# Reading antibody variants against an XdhC-CoxI domain-containing protein

The target is a bacterial XdhC-CoxI domain-containing protein: MYHQIKEFLDKGETLAVATIVSTKGSTPREVGAKMIVTAWGEILGTIGGGCGEADVKREAIEVIQTRRPRTVRVDLLDDISSDSPAVCGGIMNVFIEAWWKQRETEDRG

The starting antibody Fv, with heavy (HC) and light (LC) chains each numbered sequentially, is: VH: QVQLVQSGAEVKKPGSSVKVSCKASGYTFTNHHMSWVRQAPGQGLEWIGAIVVIDSSTNYNAKFQGRVTITVDKSTTTAYMELSSLRSEDTAVYFCARHELLGSGLYMGVWGQGTTVTVSS VL: DIQMTQSPSSLSASVGDRVTITCKASQSVGNDLAWYQQKPGKAPKFLIYAASSRASGVPDRFSGSGSGTDFTLTISSLQPEDFATYFCQQGVGGRWTFGQGTKLEIK

Predicted structure:
């Protein structure tokens, strides 16, 4: 993950970094788990093992577009897992921020 | 009102380059990705590539890698697509399209009127 | 890249008919699928997104269904203005791909 993040940033891409900052109930991942979303909708890592990740992907792409961070509440009881037999449950609060590398000649305005 | 207005038709010789423009208005230009899509006569839609307007990063269909360059000018809210080493099979209508983020998917909700590029000797 | 295959390539139908067009993805796209309508000489028109949601202004005779790899566009009672070419498109991201198109003609 670290090397892949560096590769994206070095190419001048903006990434969204989604981090679980709190949980309630039995969630698939713990506080501190991260998911990286590219502007193209590619995902690295996981915050839910499939659960809730579509909602977080949408919010992450909006964060990339605006460069304004946000915290989103994800209620996993409303999420329908794809093909996984695992039961999704609980609530997680996810902080989403944009990461980018400022280039010398890029966009001062 | 959201609009994408493209440059006019072009007739080109094989081996040359073409640069098509797409002027955007009616929205915050940096809030949406832009794609280029072409359609050869009687054929389907072929995605060429896209640009993330806020950071100018690009992604191209492998078929066009090395021949296509997509750029933006934020000060004029204009996107450009340049295709080099033209061949007769590059004869097509070229569209710009603004991405819409709906649900978790990225789609092409607003299209320019198209620019006909004809490559003939 | 995710390949999108439409079936049939063309069909003929009469006004009032129920028409179905299918789209198959080479790998799962979840619900991230759109349909477009294109008339000759025009840009494509956004019709369906997220597999089943109608875009603004689209009549409710158009419906989409499916998930994963198999998707269907249905026109429940065909109107004269519906004769066009229809394309599916995966919206997952990375490198966007379209189906080859389905031409719907008057019988």

Every binding outcome here is computed from a predicted structure, and nothing is measured.

## Variant 1

What does HC Ile51Trp, in CDR-H2, do to the starting design?

Predicted binding is much weaker, so the starting design remains the template, the best design so far. HC Ile51 only grazes target Trp40, and with tryptophan there the model cannot place the antibody confidently. This position usually faces into the antibody fold, so a large ring may distort the loop.

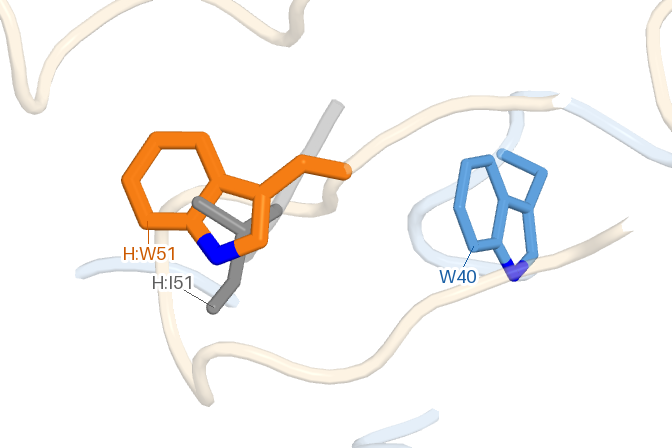
HC Ile51Trp beside target Trp40, with the old side chain gray, the new one orange and the target residue blue. In every panel, a dashed line is a polar contact in that particular model; the description keeps to bonds found in a majority of the models.

## Variant 2

How does HC Val52Ile, one residue along, compare?

This variant is far less likely to bind, by the model. HC Val52 rests against target Ala39 and Trp40, whereas isoleucine yields no reliable binding arrangement. Both side chains are branched and hydrophobic, which suggests that the site lacks room for even one more carbon.

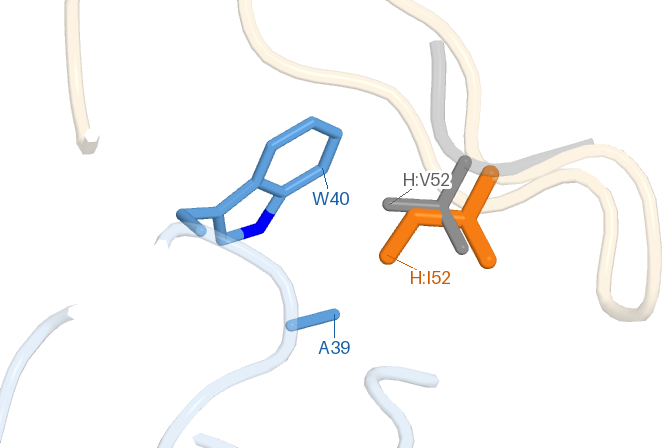
HC Val52Ile with target Ala39 and Trp40.

## Variant 3

What happens when LC Gly93Asp puts a negative charge in CDR-L3?

The edit is predicted to be neutral and is not kept. The glycine brushes target Trp40, while the aspartate finds no steady partner. LC Val92 loses its backbone hydrogen bond to target Lys57 as HC His33 gains packing against target Gln65, changes that may offset each other.

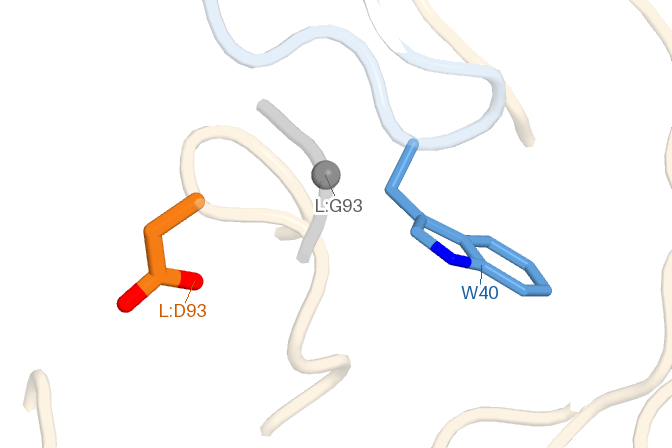
LC Gly93Asp near target Trp40.

## Variant 4

In CDR-H1, what comes of exchanging a polar side chain for a hydrophobic one with HC Thr30Ile?

The result is expected to be a weaker binder. Threonine's faint contact with target Gln65 disappears, although HC Leu106 gains one with target Ile61. These small changes do not clearly explain the decline.

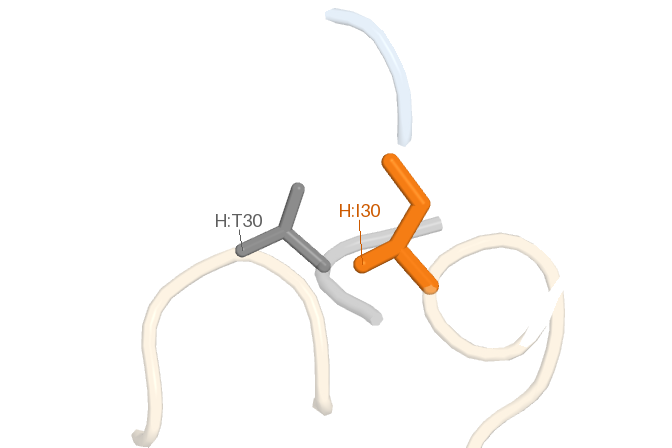
HC Thr30Ile, with no target residue near enough to draw.

## Variant 5

How does CDR-H3 respond to gaining a side chain through HC Gly103Ile?

Predicted binding is about the same, and the template stands. The glycine lightly touches target Arg58; with isoleucine, the antibody shifts and this residue's backbone hydrogen-bonds to target Glu62. HC Leu101 moves from target Arg58 and Ile61 to Gln65 and Thr66, HC His33 meets target Gln65, and HC Ser104 leaves target Ala54. One set of contacts seems to replace another of similar worth.

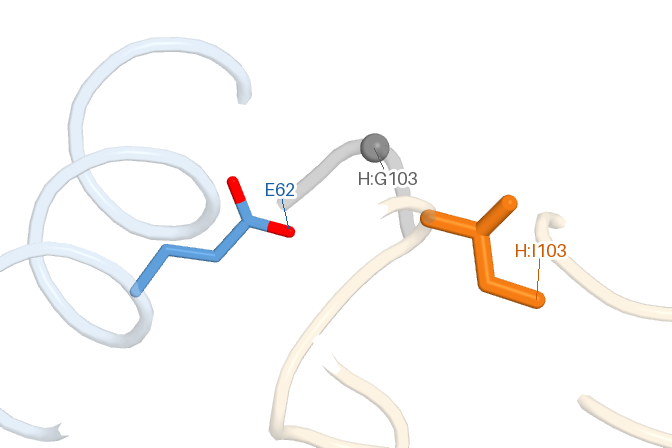
HC Gly103Ile with target Glu62, the old binder overlaid on the new pose.

## Variant 6

What about HC Leu101Thr, which puts a smaller, more polar residue in the same loop?

It outperforms the template in silico and takes its place. Threonine packs against target Arg58 and Ile61, as leucine does. HC His33 gains contact with target Gln65, and HC Ile54 with target Gln65 and Thr66, while HC Val52 loses target Ala39. The shorter side chain may let neighboring loops settle closer to the target helix.

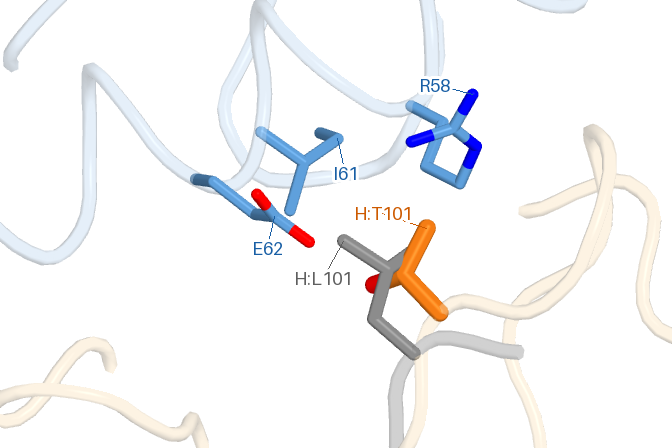
HC Leu101Thr with target Arg58, Ile61 and Glu62.

## Variant 7

With HC Thr101 in place, what follows from HC Ser104Tyr in CDR-H3?

The edit is predicted to be strongly deleterious. Serine sits against target Ala54 and hydrogen-bonds through its backbone to target Lys57, but tyrosine holds no stable contact. HC His33 also loses its bond to the target Ala39 backbone, and HC Ile54 leaves target Gln65 and Thr66. New packing against target Glu62 and Thr66 by other residues does not compensate. The ring is probably too large to sit against the helix.

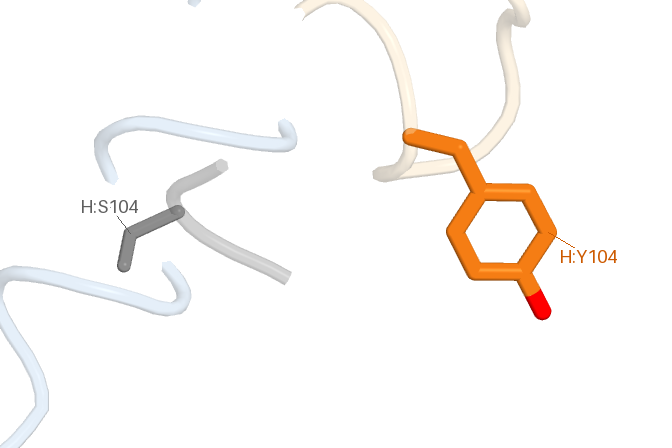
HC Ser104Tyr, with the old binder overlaid on the new pose and no target residue in drawing range.

## Variant 8

How does a nonaromatic residue fare there, in HC Ser104Leu?

Predicted binding is again much weaker. Leucine keeps neither of serine's contacts, the antibody shifts, and the same HC His33 and Ile54 contacts vanish, despite new backbone hydrogen bonds to target Gln65. Since both a ring and a branched chain do poorly, size is the likely limit.

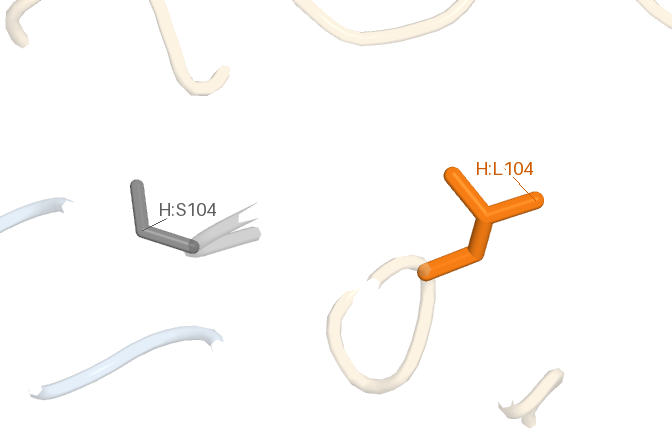
HC Ser104Leu, with the old binder laid onto the new pose and no target residue near enough to show.

## Variant 9

Back in CDR-H1, what is the effect of HC His32Leu?

The variant underperforms in silico. Either residue only skims target Gln65, but HC Ile54 loses its packing against that glutamine. The histidine may therefore act indirectly, by helping to position the loops.

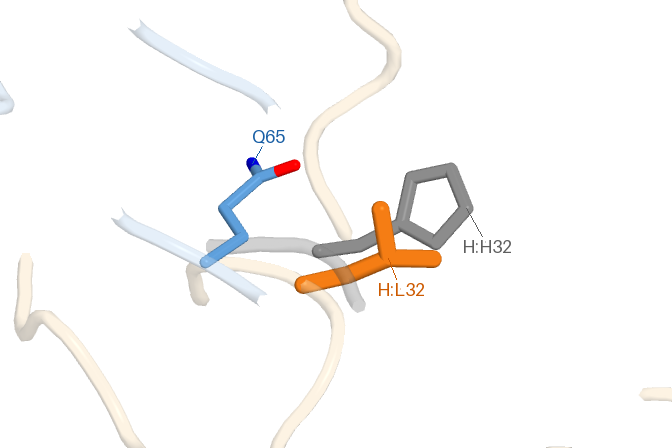
HC His32Leu beside target Gln65.

## Variant 10

And if HC His33Phe swaps one ring for another next door?

The antibody is less likely to bind, by the model. Histidine hydrogen-bonds to the target Ala39 backbone and leans on target Gln65. Phenylalanine packs more widely, against target Ala39, Ile61, Ile64 and Gln65, and its backbone bonds to that glutamine, but its ring cannot replace histidine's hydrogen bond. CDR-H3 also trades the bond from HC Ser104 to target Lys57 for one from HC Gly103 to target Arg58. A well-placed polar contact appears to be worth more here than broader packing.

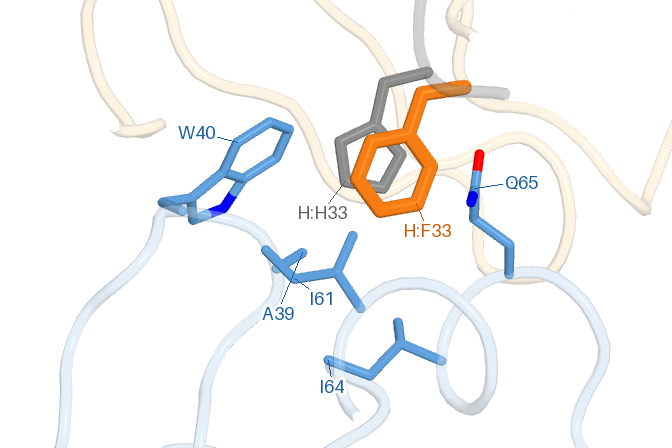
HC His33Phe among target Ala39, Trp40, Ile61, Ile64 and Gln65.

## Variant 11

What does a positive charge in CDR-H1, from HC Asn31Lys, bring?

It performs about as well as the template in silico and is not carried forward. Asparagine makes glancing contact with target Gln65 and Thr66, and lysine packs against the latter. This position probably lies at the rim, where a charge can stay in water.

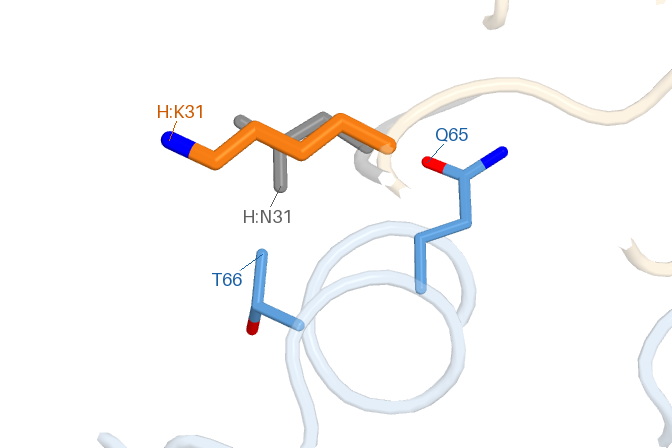
HC Asn31Lys with target Gln65 and Thr66.

## Variant 12

How does reversing a charge in CDR-H2 with HC Asp55Arg play out?

This is expected to be a far weaker binder. Aspartate hydrogen-bonds to both the backbone and side chain of target Thr14, while arginine leaves the model without a confident complex. Arginine cannot accept those bonds, and nearby target Arg67 and Arg103 may repel it.

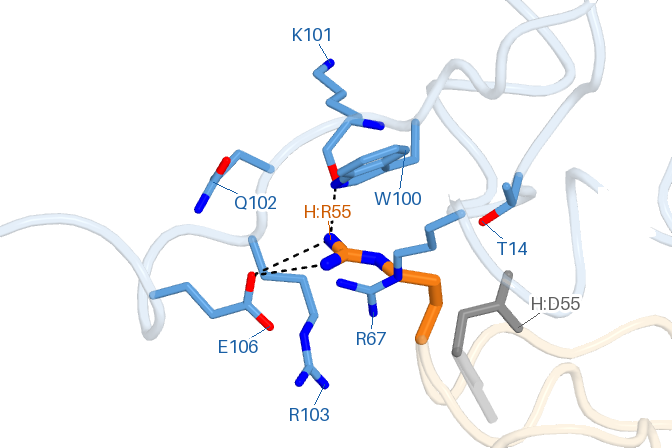
HC Asp55Arg with surrounding target residues, including Thr14, Arg67 and Arg103.

## Variant 13

Two residues along, what does HC Ser57Asp do?

Predicted binding is stronger, and this variant becomes the template. Serine scarcely reaches target Glu13 and Trp40, whereas aspartate forms a salt bridge with target Arg103. HC Asp55 also gains packing and a salt bridge with target Arg67. A somewhat longer polar side chain seems to reach partners that serine cannot.

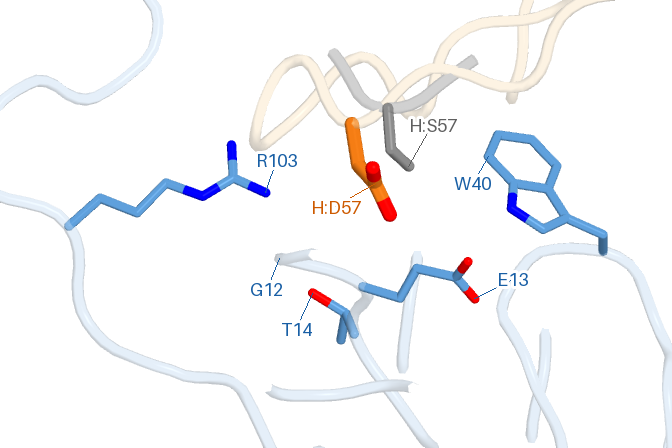
HC Ser57Asp with target Gly12, Glu13, Thr14, Trp40 and Arg103.

## Variant 14

At the base of CDR-H2, how does HC Ala50Val turn out?

It underperforms the template by a wide margin in silico. Alanine's methyl group lies against target Trp40, and with valine no dependable pose emerges. The added bulk probably takes space that the tryptophan needs, as at HC position 52.

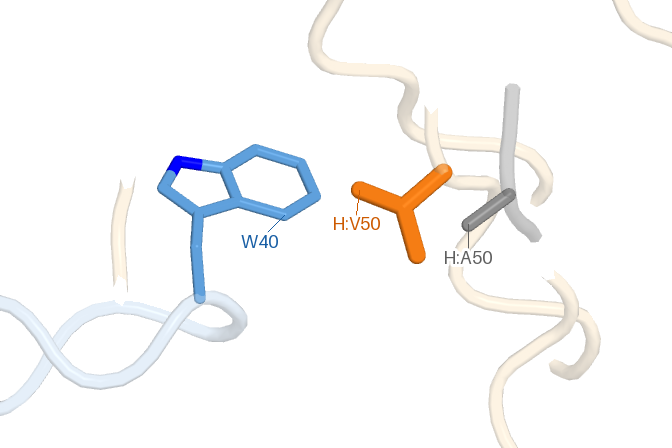
HC Ala50Val next to target Trp40.

## Variant 15

What happens when HC Thr30Phe brings an aromatic ring into CDR-H1?

The edit is predicted to be highly deleterious. Both residues make only marginal contact with target Gln65, so the contacts offer no explanation. Taken with the isoleucine variant, it suggests that the loop prefers a small polar residue here.

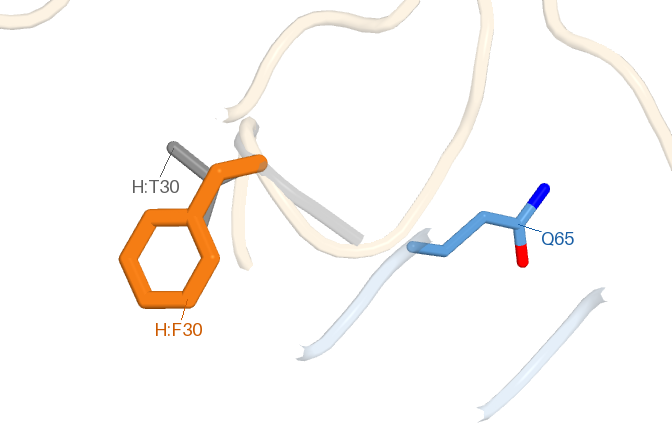
HC Thr30Phe near target Gln65.

## Variant 16

What if HC Asp57Asn removes the charge at this CDR-H2 position while keeping the shape?

The edit is predicted to be beneficial and is kept. The salt bridge with target Arg103 gives way to a hydrogen bond with the backbone of target Gly12. Unlike aspartate, asparagine can donate a hydrogen bond to a backbone carbonyl. Since both improve on serine in the model, polar reach seems to matter more than charge.

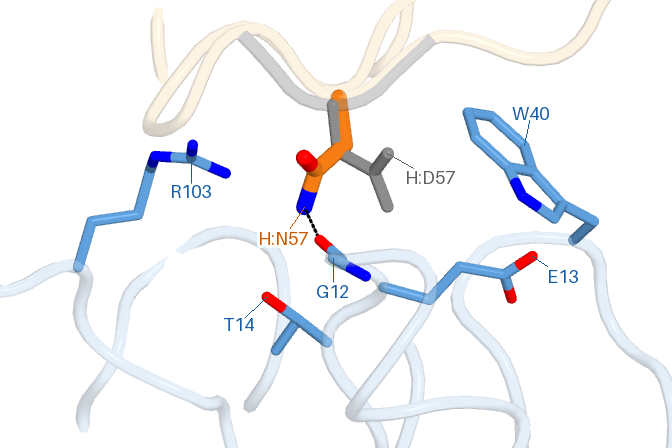
HC Asp57Asn with target Gly12, Glu13, Thr14, Trp40 and Arg103.

## What this target wants from a binder

The best design overall carries HC Ser57Asn/Leu101Thr and has a confidently modelled interface, with predicted binding far stronger than at the start: VH: QVQLVQSGAEVKKPGSSVKVSCKASGYTFTNHHMSWVRQAPGQGLEWIGAIVVIDSNTNYNAKFQGRVTITVDKSTTTAYMELSSLRSEDTAVYFCARHETLGSGLYMGVWGQGTTVTVSS VL: DIQMTQSPSSLSASVGDRVTITCKASQSVGNDLAWYQQKPGKAPKFLIYAASSRASGVPDRFSGSGSGTDFTLTISSLQPEDFATYFCQQGVGGRWTFGQGTKLEIK

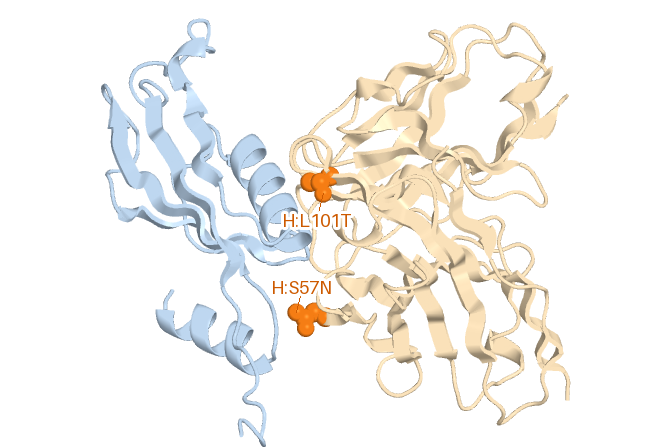
The whole final complex, with the target pale blue, the binder pale orange and the side chains of HC Ser57Asn/Leu101Thr as orange spheres.

The predictions favor a close fit around target Trp40, supplied by HC His33, Val52 and Asn59, by LC Trp96 and by a backbone hydrogen bond from LC Gly94. They prefer a small alanine at HC position 50, valine at 52, and at 33 a histidine that can bond to the target Ala39 backbone.

Along the target helix, they favor compact residues: HC Thr101 against target Arg58 and Ile61, and HC Ser104 against target Ala54. The backbones of HC Ser104 and LC Val92 hold target Lys57, while hydrophobic HC Ile54 covers target Gln65 to Arg67. Polar side chains complete the interface, with HC Asp55 engaging target Thr14 and Arg67, and HC Asn57 bonding to target Gly12.

The predictions disfavor extra bulk at HC positions 50, 51, 52 and 104, hydrophobic replacements at 30, 32 and 33, and arginine at 55.